Stepwise changes to a minibinder against a putative pterin-4-alpha-carbinolamine dehydratase

The target is a putative pterin-4-alpha-carbinolamine dehydratase from an Actinomycetota bacterium.

Target sequence: MRYTPLDDEAARALPQLADWNIGDGSISREFQLRSFAVIADFVRDVISASDRLDHHPDIDIRYPNRVFIRVTTHAVGGLSTHDVELATEIDSISRRV

Starting binder sequence: VSELFIRIRADSGEDDERVRRDFEELVPRLIEIVIEANRRSRKRHGAPLSIKIEIDGITLRAV

All structures and outcomes described here are computed predictions, not laboratory measurements.

Round 1 applies p.Phe5Lys + p.Ser41Val to the starting binder, the initial working design, and the predicted result is poorer binding. On the binder's first strand, Lys5 keeps phenylalanine's contact with target Asp58 and its backbone hydrogen bond to target Ile59. On the binder's helix, Val41 only grazes target Asp51, while His45 loses contact with target Asp54. Neither change can be singled out, and both are dropped.

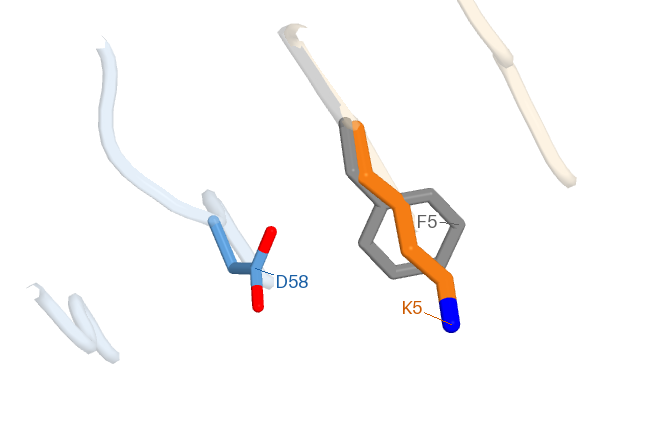
The p.Phe5Lys change beside target Asp58, with the old side chain in gray, the new one in orange and the target in blue. Each close-up shows one of several predicted models, with close polar atoms joined by dashes; only those that persist from model to model count as bonds in the text.

In round 2, in the presence of p.Arg7Val + p.Asp11Thr, modelled binding appears greatly diminished. Binder Val7 preserves arginine's backbone bonds to target Ile59 and Ile61 and still touches target Asp60. Binder Thr11, however, has no lasting contact, whereas aspartate formed a salt bridge from this loop to target Arg66. Losing that charge pair plausibly contributes, and the working design is unchanged.

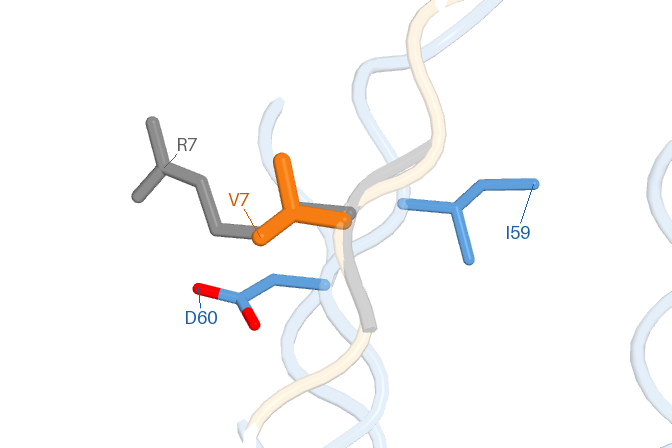
The p.Arg7Val change with target Ile59 and Asp60.

Round 3 combines p.Phe5Lys + p.Arg7Val, which is predicted to be detrimental to binding. Both binder positions keep their backbone bonds, but Lys5 here no longer rests against target Asp58, and the pair is discarded. Since Val7 is shared with round 2, the milder setback suggests, without proving it, that replacing binder Asp11 added to that loss.

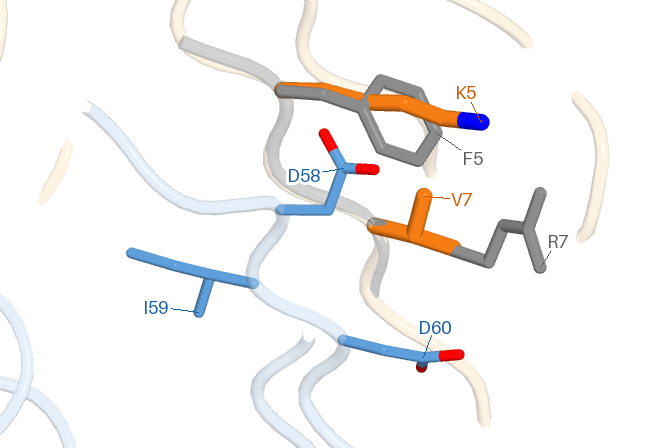
The p.Phe5Lys + p.Arg7Val changes with target Asp58, Ile59 and Asp60.

The p.Leu4Val + p.Ile8Glu variant of round 4 is expected to be less able to bind the target. Binder Leu4 lay against target Ile47 and His56, and binder Ile8 against target Ile61; neither replacement holds a contact. The binder settles differently, with its Phe5 and Arg7 giving up their backbone bonds to target Ile59. A shorter side chain and a charge at these largely nonpolar sites probably unseat the strand. Neither is kept.

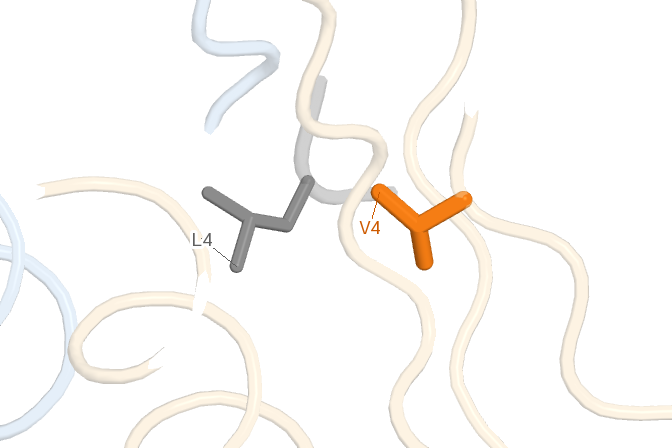
The p.Leu4Val change, with the old binder overlaid on the new pose and no target residue near enough to draw.

With p.Leu4Met + p.Ile33Phe in place in round 5, the binder is predicted to underperform the working design. Binder Met4 still meets target Ile47 and His56, and binder Phe33, like isoleucine, meets target Ala40 and Arg44. The binder's own Arg44 even gains a salt bridge to target Asp51. The contacts do not explain the decline, and the changes are set aside.

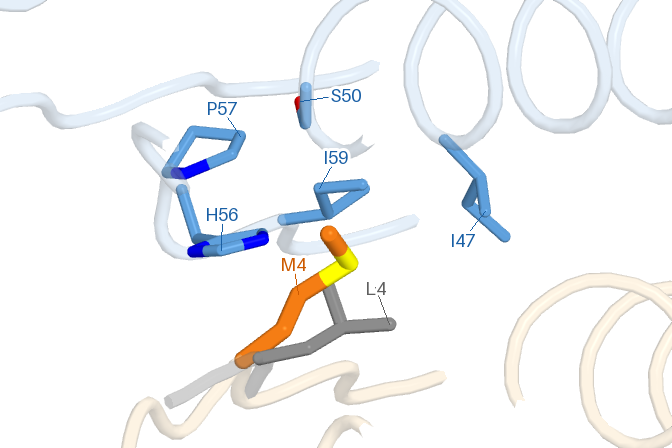
The p.Leu4Met change among target Ile47, Ser50, His56, Pro57 and Ile59.

As for p.Ile6Ala + p.Glu14Gln in round 6, the modelled binder holds the target far more loosely. Binder Gln14 stays against target Tyr63, as glutamate did, but binder Ala6 lacks isoleucine's contact with target Ile59, and binder Phe5 parts from target Asp58. Reduced hydrophobic contact along the strand is a likely cause. The working design stands.

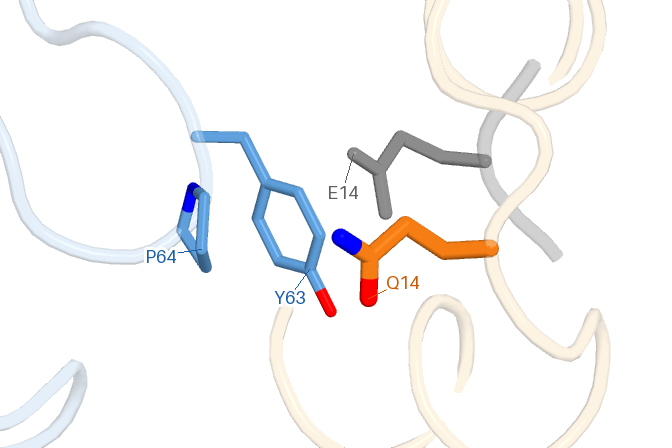
The p.Glu14Gln change with target Tyr63 and Pro64.

Round 7 tests p.Leu4Glu + p.Arg9Glu, and the computed result is much poorer binding. Binder position 4 loses target Ile47 and His56, while position 9 loses its salt bridge to target Asp60 and its backbone bonds to target Ile61 and Tyr63. The binder moves, bringing its Ile51 against target Ile47 and His56. Glutamate presumably suits neither that patch nor the acidic target strand, and both changes are dropped.

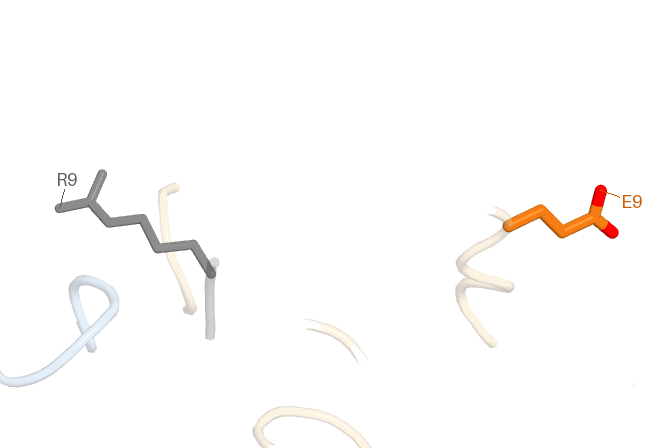
The p.Arg9Glu change, with the old binder superposed on the new pose and no target residue within drawing range.

In round 8, in the presence of p.Ser41Val + p.Ala47Lys, predicted binding appears enhanced. Neither original residue had a stable contact. Binder Val41 now rests on target Asp51, and binder Lys47 forms a salt bridge with target Asp54. Binder Arg7 also gains a salt bridge to target Asp60, and binder Ile33 reaches target Ile47. Complementing the acidic target loop may be what helps, although lysine is not tested alone. Both changes enter the working design.

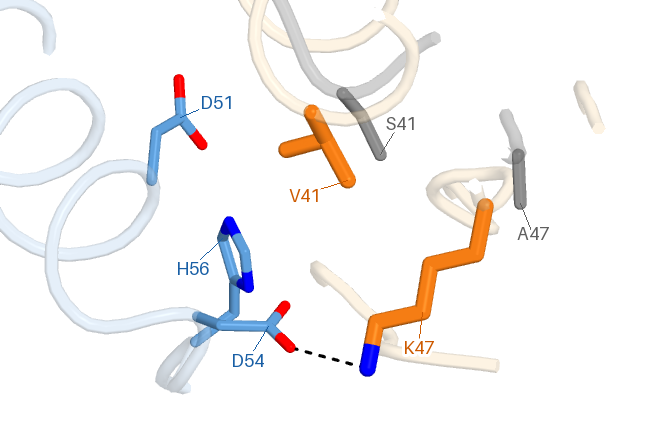
The p.Ser41Val + p.Ala47Lys changes with target Asp51, Asp54 and His56.

Round 9 introduces p.Glu3Arg + p.Glu25Asp, which is predicted to be roughly neutral for binding. Binder Arg3 brushes target His56 and Pro57, as glutamate did, and now also His74. Binder Asp25 gives up a faint contact with target Phe36. Both positions seem peripheral, which may explain why even a charge reversal is tolerated. The changes are not carried forward.

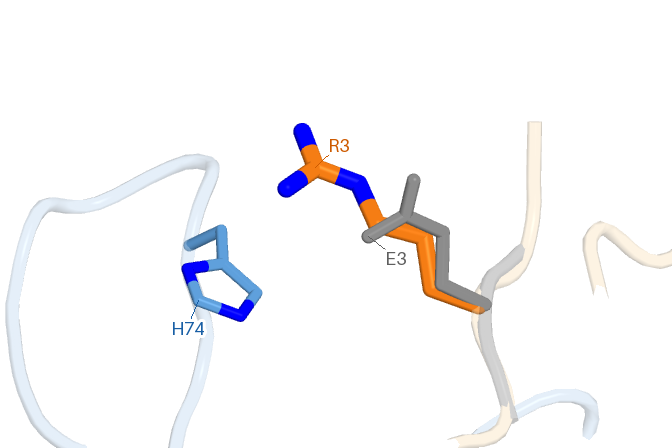
The p.Glu3Arg change with target His74.

The p.Ile8Val + p.Glu14Tyr variant of round 10 is expected to be better able to bind the target. Binder Val8 keeps the nonpolar contact with target Ile61 that glutamate lost in round 4. Binder Tyr14 retains the contact with target Tyr63 and adds target Pro64. Aromatic rings sit well against proline, which could account for the gain, though the two changes are not separated. Both are adopted.

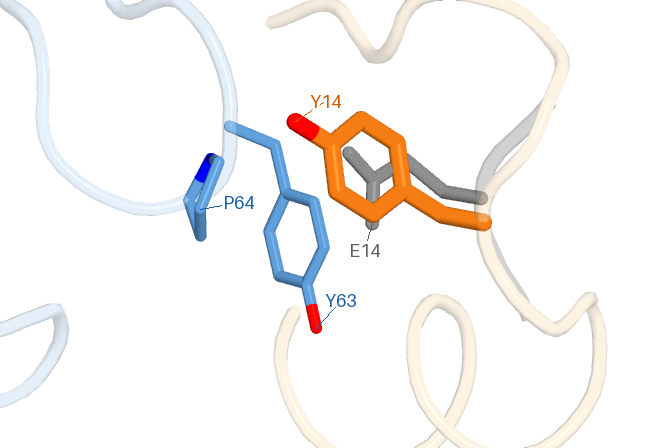
The p.Glu14Tyr change with target Tyr63 and Pro64.

With p.Leu4Ala + p.Val41Lys in place in round 11, modelled binding falls far short of the working design. Binder Ala4 loses target Ile47 and only skims His56, Pro57 and Asp58. Binder Lys41, despite its complementary charge, trades valine's close contact with target Asp51 for a glancing one. Binder Ile33 also loses target Ile47. A looser fit around this target residue probably contributes, and the pair is rejected.

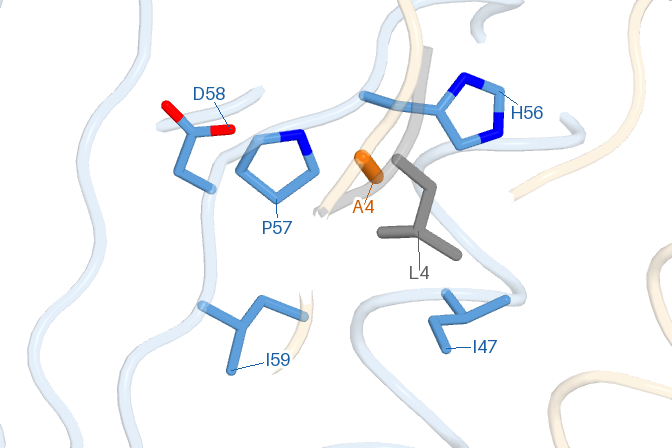
The p.Leu4Ala change among target Ile47, His56, Pro57, Asp58 and Ile59.

As for p.Val19Thr + p.Arg44Leu in round 12, the binder is predicted to hold the target more tightly. Local contacts offer little explanation: binder position 19 still lies against target Tyr63, and binder position 44 still grazes target Asp51 and Arg52. Elsewhere, binder Ser2 switches its hydrogen bonding from target Asp54 to His56, including that residue's backbone, and binder Asp11 gains a backbone bond to target Tyr63. The benefit may therefore be indirect. Both changes join the working design.

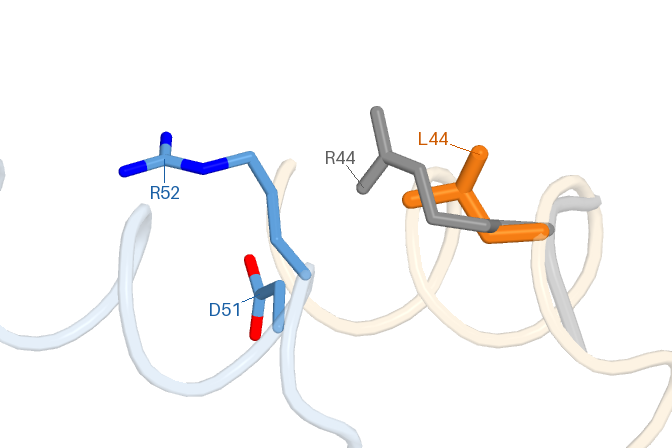
The binder's p.Arg44Leu change with target Asp51 and Arg52.

Round 13 tests p.Phe23Leu + p.Ile33Lys, and the predicted result is much poorer binding. Binder Leu23 maintains the contact with target Tyr63. Binder Lys33 meets target Ala40 and forms a salt bridge with target Asp41, but loses isoleucine's contact with target Ile47 and puts a positive charge near target Arg44. Repulsion and lost hydrophobic contact may outweigh the new bridge. Neither change is retained.

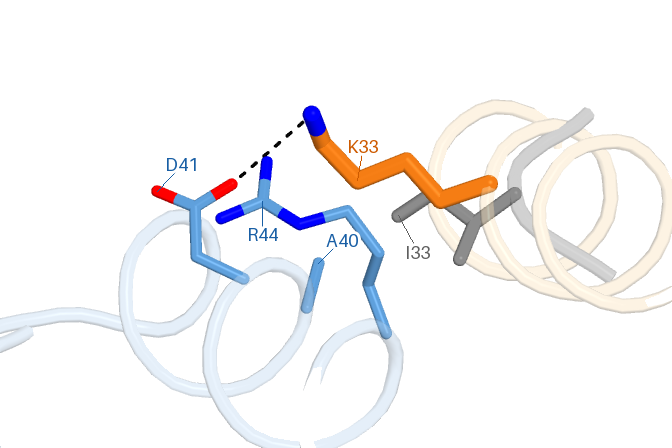
The p.Ile33Lys change with target Ala40, Asp41 and Arg44, the old binder overlaid on the new pose.

In round 14, in the presence of p.Arg7Met + p.Ala37Gly, computed binding appears sharply diminished. Binder Met7 keeps the backbone bonds and the contact with target Asp60, but offers it no opposite charge. Binder Gly37 loses alanine's faint contact with target Ile47, and binder Ser2 reverts from target His56 to Asp54. The missing charge or glycine's tendency to destabilize helices could be responsible. The working design stands.

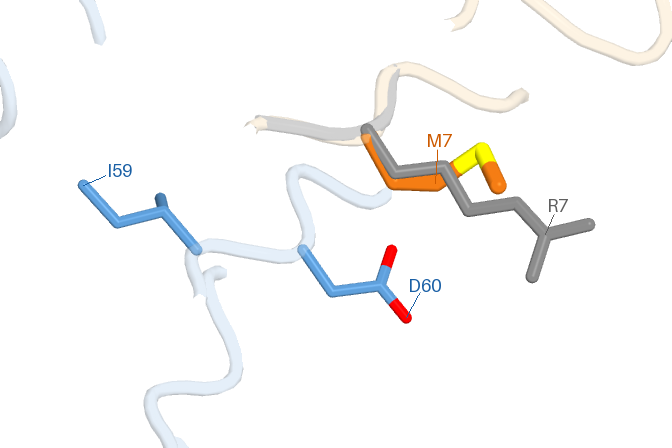
The p.Arg7Met change with target Ile59 and Asp60.

Round 15 brings p.Arg7Lys + p.Leu49Asn, which is predicted to be strongly detrimental to binding. Binder Lys7 preserves arginine's charge and contacts. Binder Asn49 exchanges leucine's contact with target His56 for a hydrogen bond to target Asp51. Target His56 also loses its contact with binder Leu4 and its backbone's bond to binder Ser2, so disruption around this histidine is a reasonable explanation. Both changes are discarded.

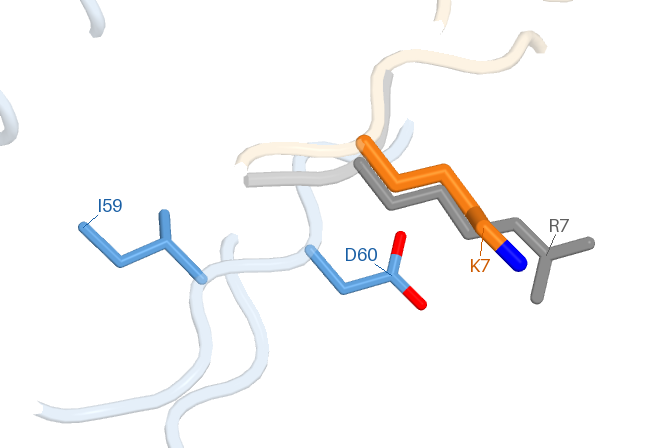
The p.Arg7Lys change with target Ile59 and Asp60.

The p.Arg40Glu + p.Leu44Tyr variant of round 16 is expected to be less able to bind the target. Binder Glu40 still touches target Asp51, but places a like charge where arginine made a salt bridge, probably at some cost. Binder Tyr44 lacks even leucine's marginal contacts, and binder Ser2 again swaps target His56 for Asp54. The pair is not kept.

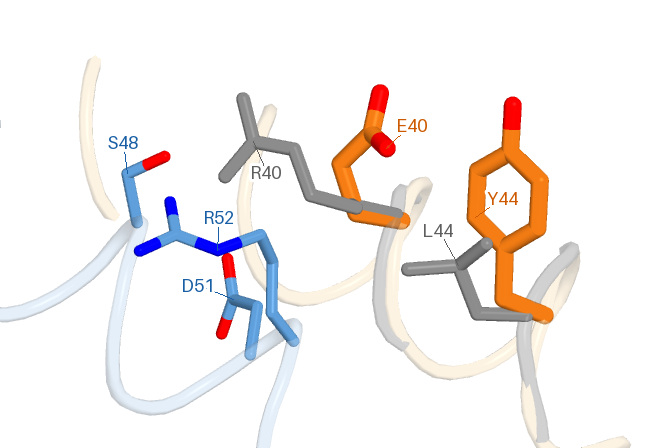
The p.Arg40Glu + p.Leu44Tyr changes with target Ser48, Asp51 and Arg52.

With p.Leu26Glu + p.Val41Arg in place in round 17, the binder is predicted to underperform the working design by a wide margin. Binder Leu26 covered target Phe36, Ile39 and Ala40, of which glutamate retains only Phe36. Binder Arg41 turns valine's contact with target Asp51 into a salt bridge, but binder Ser2 and Leu4 lose target His56. Placing a carboxylate against a nonpolar helix face is a likely penalty, and both changes are dropped.

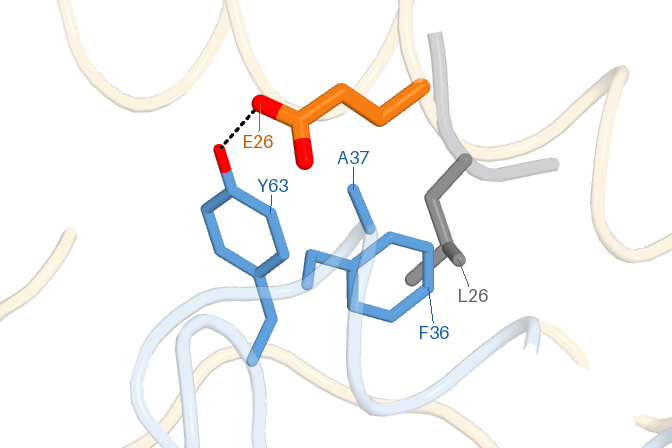
The p.Leu26Glu change with target Phe36, Ala37 and Tyr63, the old binder superposed on the new pose.

The best design overall is the working design from round 12, carrying p.Ile8Val + p.Glu14Tyr + p.Val19Thr + p.Ser41Val + p.Arg44Leu + p.Ala47Lys. It is predicted to bind far better than the starting binder, and its interface is modelled with confidence.

Final binder sequence: VSELFIRVRADSGYDDERTRRDFEELVPRLIEIVIEANRRVRKLHGKPLSIKIEIDGITLRAV

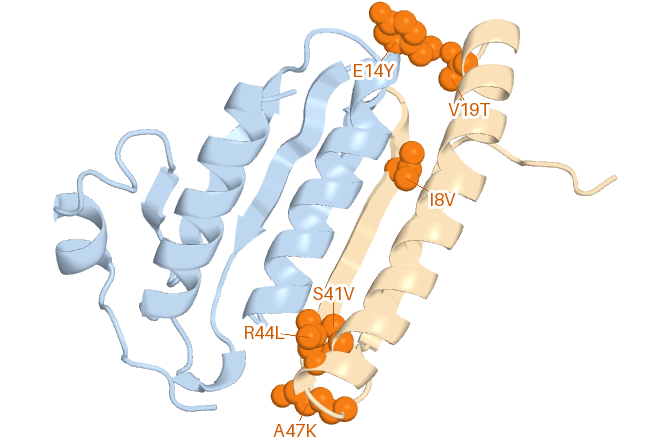
The whole final complex, with the target in pale blue, the binder in pale orange and side chains that differ from the start as orange spheres.

The predictions favor a binder strand whose positions 5, 7 and 9, extended by loop position 11, pair backbone to backbone with target Pro57 through Tyr63. Nonpolar side chains support this pairing: binder Leu4 against target Ile47 and His56, binder Leu49 against the same histidine, and valine or isoleucine at binder position 8 against target Ile61. Binder Ile6 also seems worth keeping, although its contact comes and goes. On the binder helix, hydrophobic Leu26, Leu30 and Ile33 cover the target helix from Phe36 to Ile47, while binder Tyr14, Thr19, Asp22 and Phe23 gather around target Tyr63.

The favored charges complement the target: binder Arg7 and Arg9 at target Asp60, binder Arg29 at target Asp41, binder Arg40 at target Asp51 (also touched by the small nonpolar binder Val41), binder Lys47 at target Asp54, and binder Asp11 at target Arg66. Because changes come in pairs, preferences at single positions remain inferences. With that caution, the predictions disfavor shrinking binder positions 4 or 6, charging positions 4, 8, 26 or 33, placing glycine at 37 or asparagine at 49, removing complementary charges, and gaining a salt bridge at the expense of hydrophobic contact.